# Mutating a nanobody against a phasin protein

Target, a phasin protein from Methylobacteriaceae: MSVETLRQQGADACRAYFAELGDDFTELTAAGRGDMVMMALTARAITSASEAVGIHDAANMQTFAEGFVKQANAEIQVLRGKLLITPTLNRCRTL

Starting nanobody, numbered sequentially along its chain: QVQLQESGGGLVQPGGSLRLSCAASGSFGDDDVLGWYRQVPGKERELVATIFKFGFAIFADSARGRFTISRGNAKNTVYLQMNNLKPEDTAVYYCWSISPRGRLIPTWGQGTQVTVSS

Folding the sequences together gives this model.
């Protein structure tokens, strides 16, 4: 299995996790707890990597986890971008 | 539901050491995360260290190289060994847990005071 394919598997596992728990990630990020989101993502990355390649294959574990973490950072930046514009939503209710 | 109980805080001189303990009870799962946050009055809680499945750990930059985190024999106890303590390490230290499965609701202990002063 190529390094690029394995990184993509890590990224796909991350996307699946966000699809599973997207509302929770949004709630925690909005509460200023992006750090807890990162800890939960790290825990899932470790479990997902071990199931995909096994704990004894350190190089492939790392490659999978790199793909997962890169995707996680991208997903979090999108959430933070959304939250920066959220305070203007309530202005429309006064019209 | 998980319950967390901290112990081991206290007063210590700069350069000294303390070991904090956290015992988890209740429905604690294999992939559940255990770790430590700390809070200085007037500031938000900040991560100190977290331990994961298979012994992987993450440390805040301020803790790296001075603190270690480990699990006890029962796997539901975590220890924070704090060495070369500095006055800026003075805070309430909270054990915390989160499950990566199901709803992402953190659990906190009651906190233990660590004071580093001459």
């Amino acid at each position: 299995m190529s390094v690029e394919t394995l990184r993509q598997q890590g990224a796909d596992a991350c996307r699946a996790y966000f699809a599973e728990l997207g509302d929770d990630f949004t709630e925690l990020t909005a509460a200023g707890r992006g750090d807890m989101v990162m800890m939960a993502l790290t825990a899932r990355a470790i479990t997902s990597a071990s199931e995909a390649v096994g704990i004894h294959d350190a190089a492939n574990m790392q490659t999978f986890a790199e793909g997962f973490v890169k995707q996680a950072n991208a997903e979090i930046q999108v959430l933070r971008g959304k939250l920066l514009i959220t305070p203007t939503l309530n202005r429309c209710r006064t019209l | 539901q998980v319950q967390l109980q901290e112990s081991g805080g206290g007063l210590v001189q700069p350069g000294g050491s303390l070991r904090l303990s956290c015992a988890a009870s209740g429905s604690f799962g294999d992939d559940d995360v255990l770790g430590w946050y700390r809070q200085v009055p007037g500031k938000e809680r900040e991560l100190v260290a977290t331990i994961f499945k298979f012994g992987f750990a993450i440390f805040a930059d301020s803790a790296r190289g001075r603190f270690t985190i480990s699990r006890g024999n029962a796997k539901n106890t975590v220890y924070l060994q704090m060495n070369n303590l500095k006055p800026e390490d003075t805070a309430v230290y909270y054990c915390w847990s989160i499950s990566p499965r199901g709803r992402l609701i953190p659990t906190w202990g009651q906190g233990t005071q660590v004071t580093v002063s001459s």

Nothing was measured in a lab: every structure and outcome here is a computed prediction.

## G102R and L104Y

G102R with L104Y vs. the starting design: far weaker predicted binding. In CDR3, L104 had rested against the target's L21, D24, F25, L28 and A40, while G102 only grazed the surface. The mutant had no reliable pose, so crowding by the larger side chains is only a guess. Both mutations were dropped.

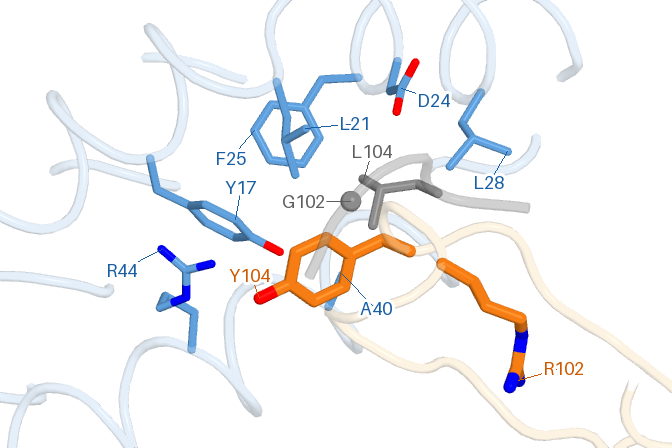
L104Y and G102R overlaid on the earlier pose near target L21, D24, F25 and L28, with old side chains gray, new ones orange and target residues blue. Only one of the repeated predictions is pictured each time, with dashes for its possible hydrogen bonds; the text follows the consensus of the predictions, so the two can differ.

## R101L and R103D

Against the target, R101L with R103D made for a far worse predicted binder. CDR3's R103 had formed salt bridges with target D24 and E27, while R101 hardly reached target R44. The mutant could not be placed confidently and was discarded. An aspartate facing those acidic residues may have been repelled.

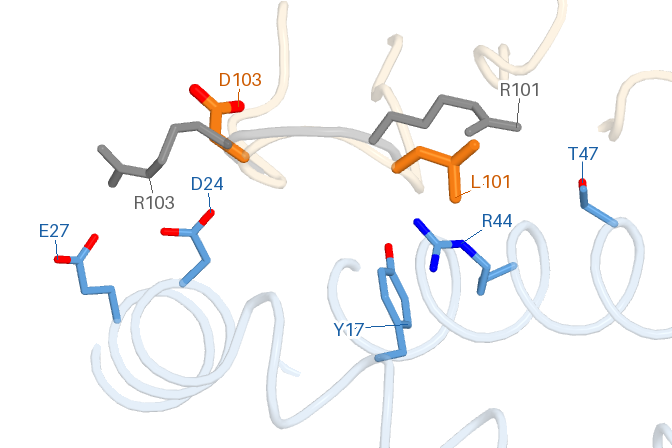
R103D and R101L overlaid on the earlier pose near target D24, E27 and R44.

## K53L and L104P

The K53L/L104P mutant was predicted to perform far worse than the starting design. In CDR2, either residue at 53 merely brushed target I46 and T47. P104 lost leucine's contacts with target L21 and A40 and its backbone hydrogen bond to D24, and the pose shifted. Proline, short and lacking a backbone NH, was the likelier culprit. Neither mutation was kept.

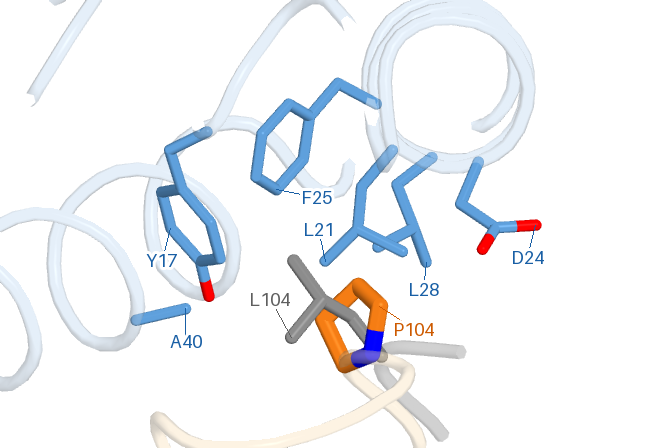
L104P beside target L21, D24, F25, L28 and A40.

## D31G and F52Y

D31G with F52Y vs. the starting design: far weaker in the prediction. CDR1's D31 had only skimmed target A43 and T47, whereas CDR2's F52 lay against M39, T42, A43 and I46. With no dependable pose, contacts could not explain the loss or assign it to either mutation. The starting design stayed.

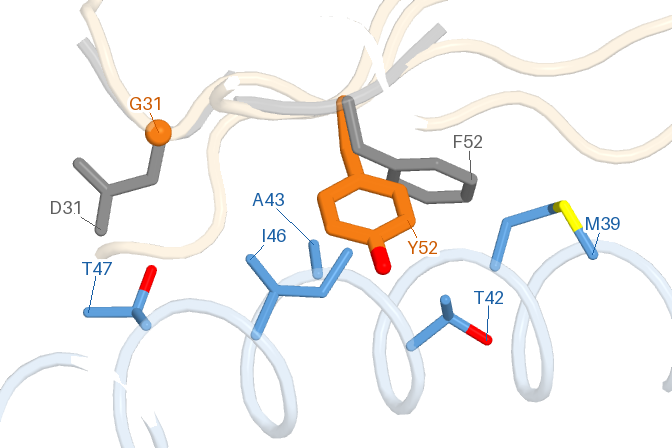
F52Y and D31G overlaid on the earlier pose near target M39, T42, A43 and I46.

## A57T and P106E

Against the target, A57T with P106E made for a better predicted binder. CDR3's E106 kept proline's contact with target M36 and added a salt bridge to R33. Position 57 in CDR2 made no lasting contact either way. The new charge pair plausibly outweighed losses elsewhere, including the binder's W96 leaving target M36. This became the best design so far.

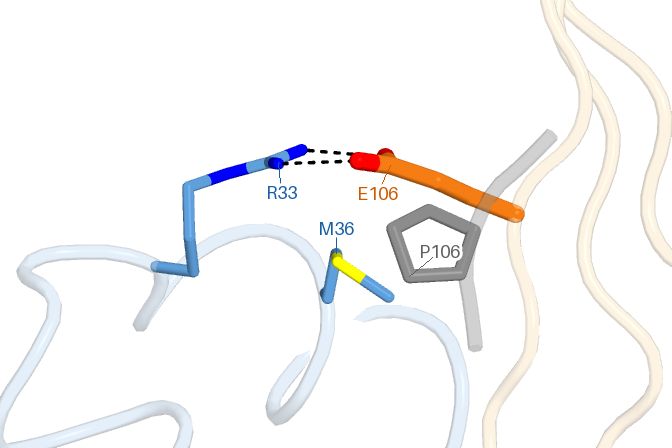
P106E beside target R33 and M36.

## F52M and G102A

The F52M/G102A mutant was predicted to perform worse than the best design so far. M52 reached the same target residues as phenylalanine, A102 stayed at the fringe, and the binder's P100 lost contact with target A43. A flexible chain may have filled the site less well than a ring, or alanine may have constrained CDR3. Both were dropped.

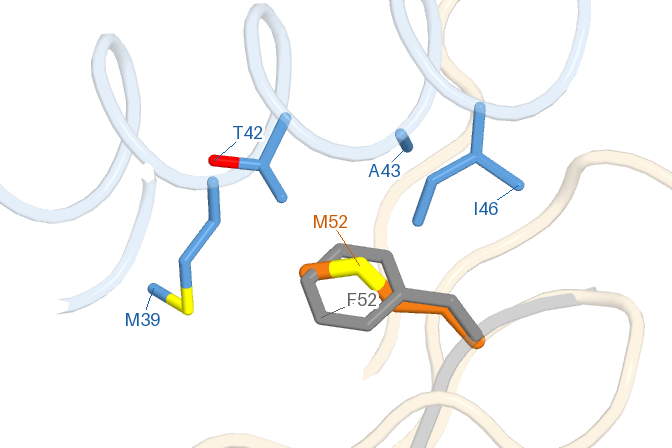
F52M beside target M39, T42, A43 and I46.

## F56E and I58P

F56E with I58P vs. the best design so far: weaker modelled binding. CDR2's F56 had covered target I46, I55 and M61, but glutamate reached only I46. I58 had leaned on target T42 and T94, whereas proline scarcely met T42. The binder's L47 and F59 gained contact with target M39, apparently too little compensation for the lost nonpolar packing. Neither mutation was retained.

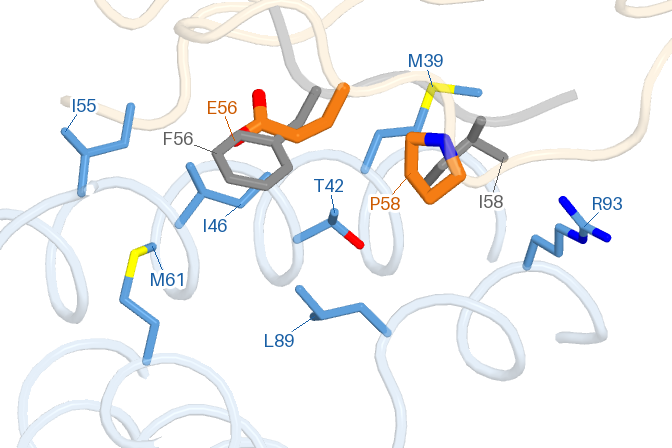
F56E and I58P near target T42, I46, I55 and M61.

## F52I and L104E

Against the target, F52I with L104E made for a far worse predicted binder. The pair removed the ring beside target M39 and I46, and replaced the leucine among L21, F25, L28 and A40 with a charge. Burying a carboxylate there would be costly, but no trustworthy pose emerged to support that explanation. The mutant was set aside.

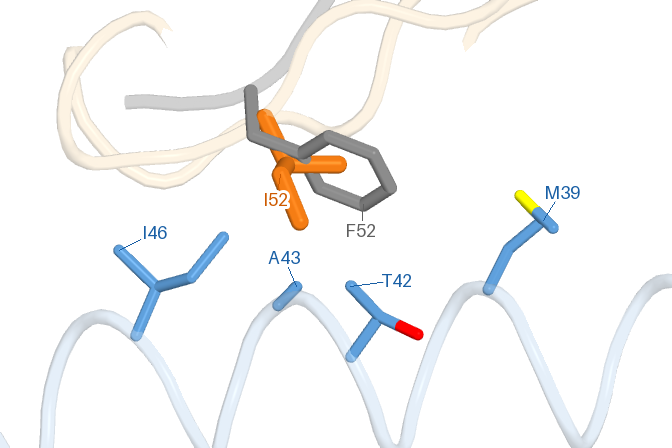
F52I overlaid on the earlier pose near target M39, T42, A43 and I46.

## K53P and P100T

The K53P/P100T mutant was predicted to perform better than the best design so far. P53 settled against target A43 and T47, where lysine had made only glancing contact. CDR3's T100 kept the backbone hydrogen bond to target Y17 and packed against A40 instead of A43.

Elsewhere, the binder's V33 and L47 met target M39, and G102 gained a backbone hydrogen bond to E20, although the binder's Y37 lost its bond to D35. The loops seem to have seated more snugly. Both mutations were carried forward.

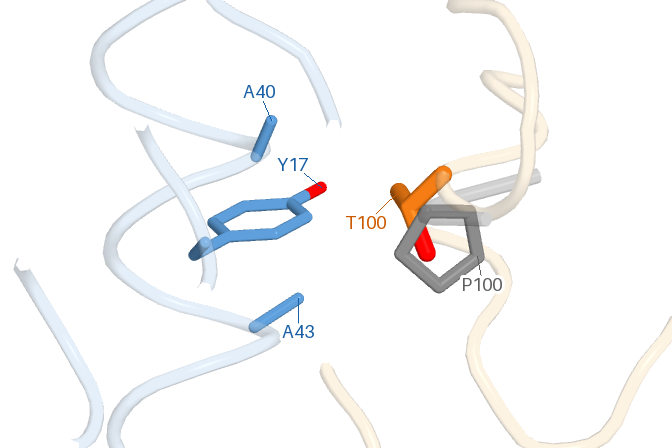
P100T beside target Y17, A40 and A43.

## F54Y and G55N

F54Y with G55N vs. the best design so far: about equivalent in the prediction. In CDR2, Y54 added a hydrogen bond to target S50 and stayed against I55, but gave up T47. Position 55 of the binder remained out of steady contact. The gain and loss may have cancelled, and the pair was not adopted.

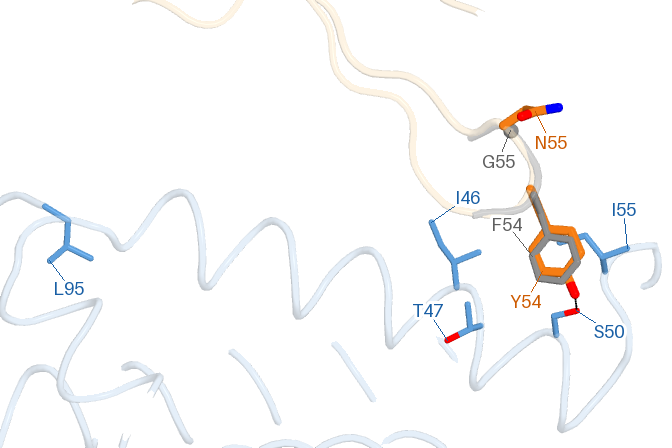
F54Y and G55N near target T47, S50 and I55.

## F52H and R103N

Against the target, F52H with R103N made for a far worse predicted binder. The smaller, more polar H52 lost target A43, and neutral N103 gave up the salt bridge to D24. CDR3's backbone hydrogen bonds to target Y17 and E20 also disappeared, suggesting that the loop had loosened. Both mutations were rejected.

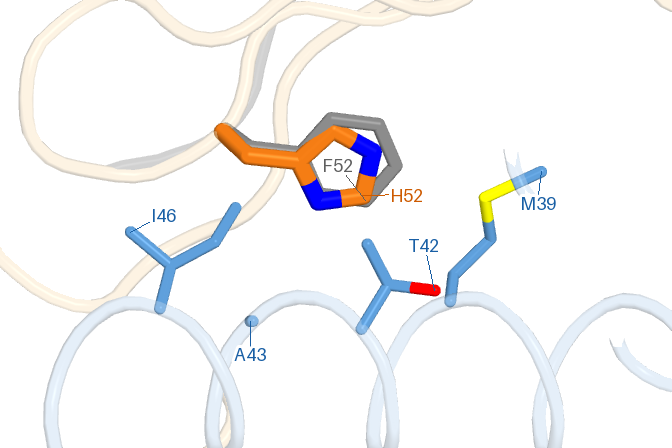
F52H beside target M39, T42, A43 and I46.

## P53V and T100I

The P53V/T100I mutant was predicted to perform worse than the best design so far. V53 traded target A43 and T47 for I46. I100 touched both A40 and A43, but CDR3 lost its backbone hydrogen bonds to target Y17, E20 and D24. The bulkier isoleucine may have nudged the loop out of position, so P53 and T100 stayed.

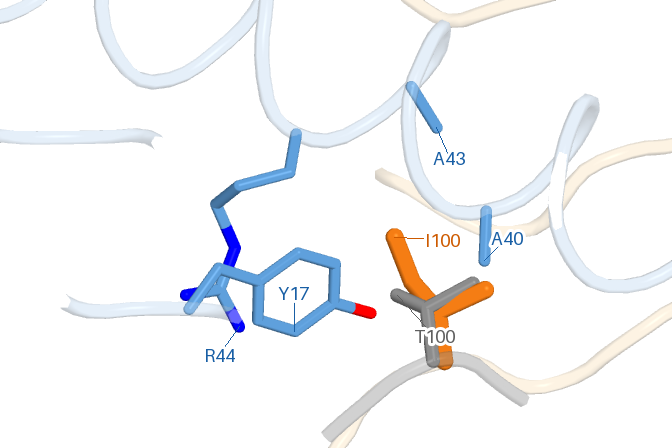
T100I beside target Y17, A40, A43 and R44.

## F52Y and I98L

F52Y with I98L vs. the best design so far: stronger predicted binding. Y52 kept the ring's contacts with target M39, T42, A43 and I46. CDR3's L98 held M36 but released M39, and the binder's F54 regained target I46. These modest shifts did not clearly explain the gain.

Both mutations were carried forward. F52Y had fared badly alongside D31G, so its partner mutation or the surrounding sequence evidently mattered.

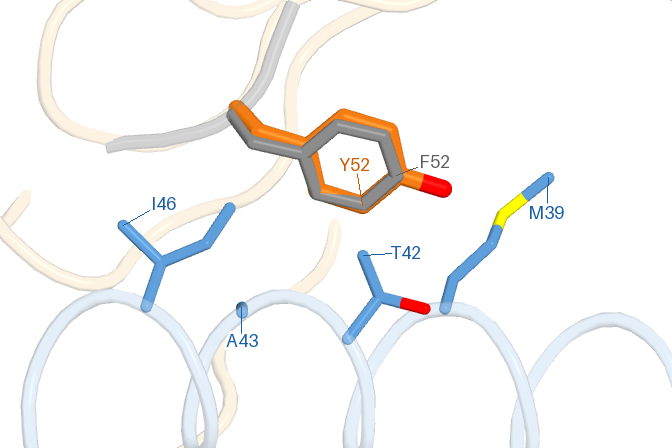
F52Y beside target M39, T42, A43 and I46.

## Y52E and R103M

Against the target, Y52E with R103M made for a far worse predicted binder. E52 lost target M39 and A43, consistent with a charge suiting that nonpolar surface poorly. R103 had by then been only in light contact, as was methionine, yet neighbouring G102 and L104 lost their backbone hydrogen bonds to target E20 and D24. Neither mutation was kept.

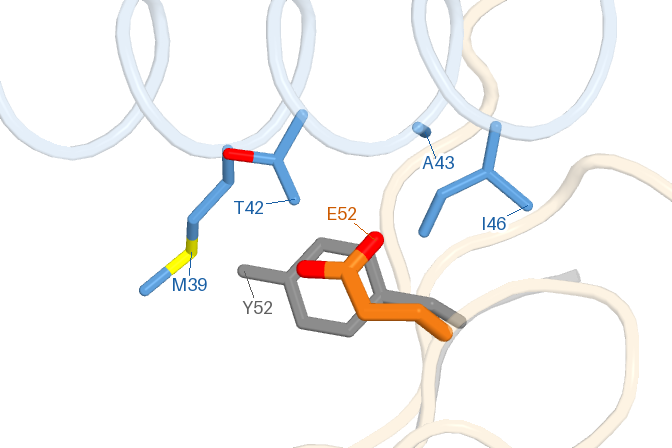
Y52E beside target M39, T42, A43 and I46.

## F56I and E106D

The F56I/E106D mutant was predicted to perform on par with the best design so far. I56 held target I46 but lost I55. D106 preserved the salt bridge to target R33 and the contact with M36, suggesting that charge mattered more than length there. F56 and E106 remained.

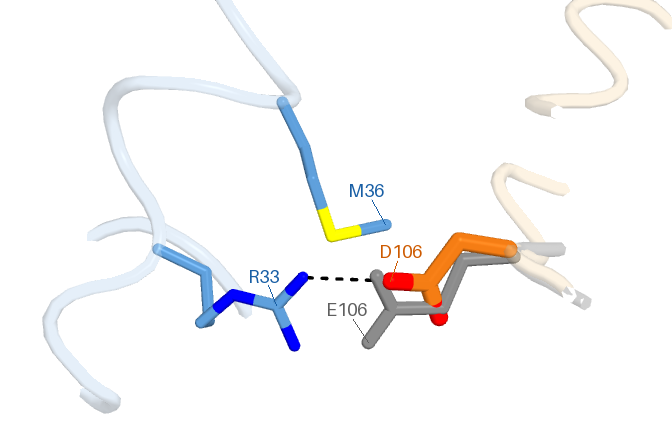
E106D beside target R33 and M36.

## V33A and F56W

V33A with F56W vs. the best design so far: far weaker computed binding. Shortening CDR1's V33 removed its contact with target M39, and W56, despite its size, kept I46 but lost I55. The binder's L98 gained target M39 and A40, while G102 lost its bond to E20. Since losing I55 had been tolerated with F56I, the truncated valine or tryptophan's bulk seemed likelier causes. Both mutations were dropped.

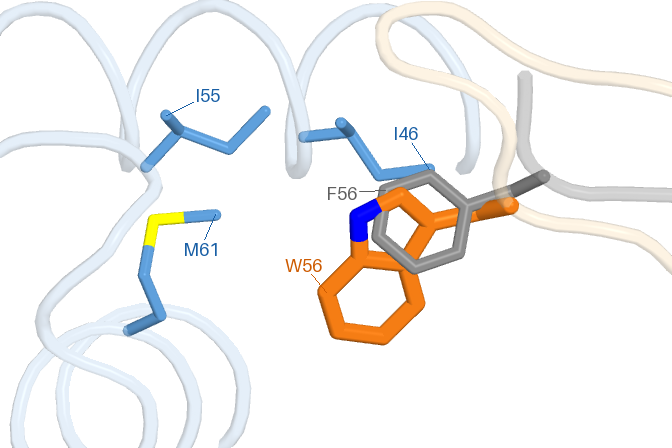
F56W beside target I46, I55 and M61.

## The overall best design

The best design combined F52Y, K53P, A57T, I98L, P100T and P106E. It was predicted to bind far better than the starting nanobody, with a confidently modelled interface.

Final sequence: QVQLQESGGGLVQPGGSLRLSCAASGSFGDDDVLGWYRQVPGKERELVATIYPFGFTIFADSARGRFTISRGNAKNTVYLQMNNLKPEDTAVYYCWSLSTRGRLIETWGQGTQVTVSS

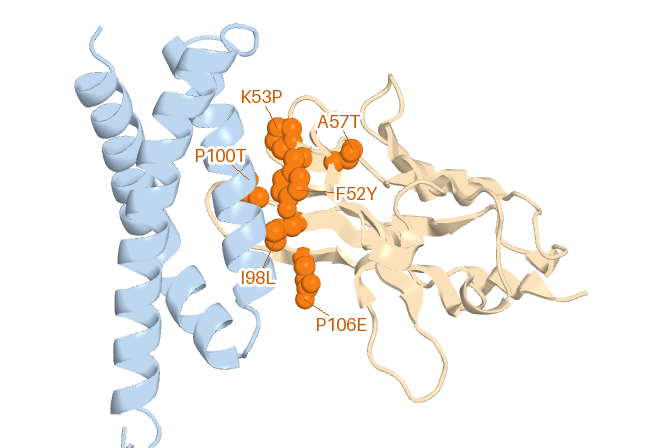
The final complex, with the target pale blue, the binder pale orange and side chains that differ from the start as orange spheres.

## What this target wants from a binder

Mutations came in pairs, so individual preferences remain inferences. The predictions favored nonpolar coverage of the target's helical surface from M36 to I46. That meant phenylalanine or tyrosine at binder position 52, proline at 53, an aromatic ring at 54, and phenylalanine or isoleucine at 56. The binder's V33, L47 and W96 gathered around target M39, with L98 against M36.

In CDR3, they favored leucine at 104 against target L21, F25, L28 and A40, and an acidic residue at 106 facing target R33. Threonine at 100 and glycine at 102 accompanied backbone hydrogen bonds to target Y17 and E20.

The predictions argued against charged or small polar side chains at binder position 52, glutamate or tryptophan at 56, shortening V33, and enlarging G102. Every mutant that replaced R103 or L104 was predicted to bind far worse.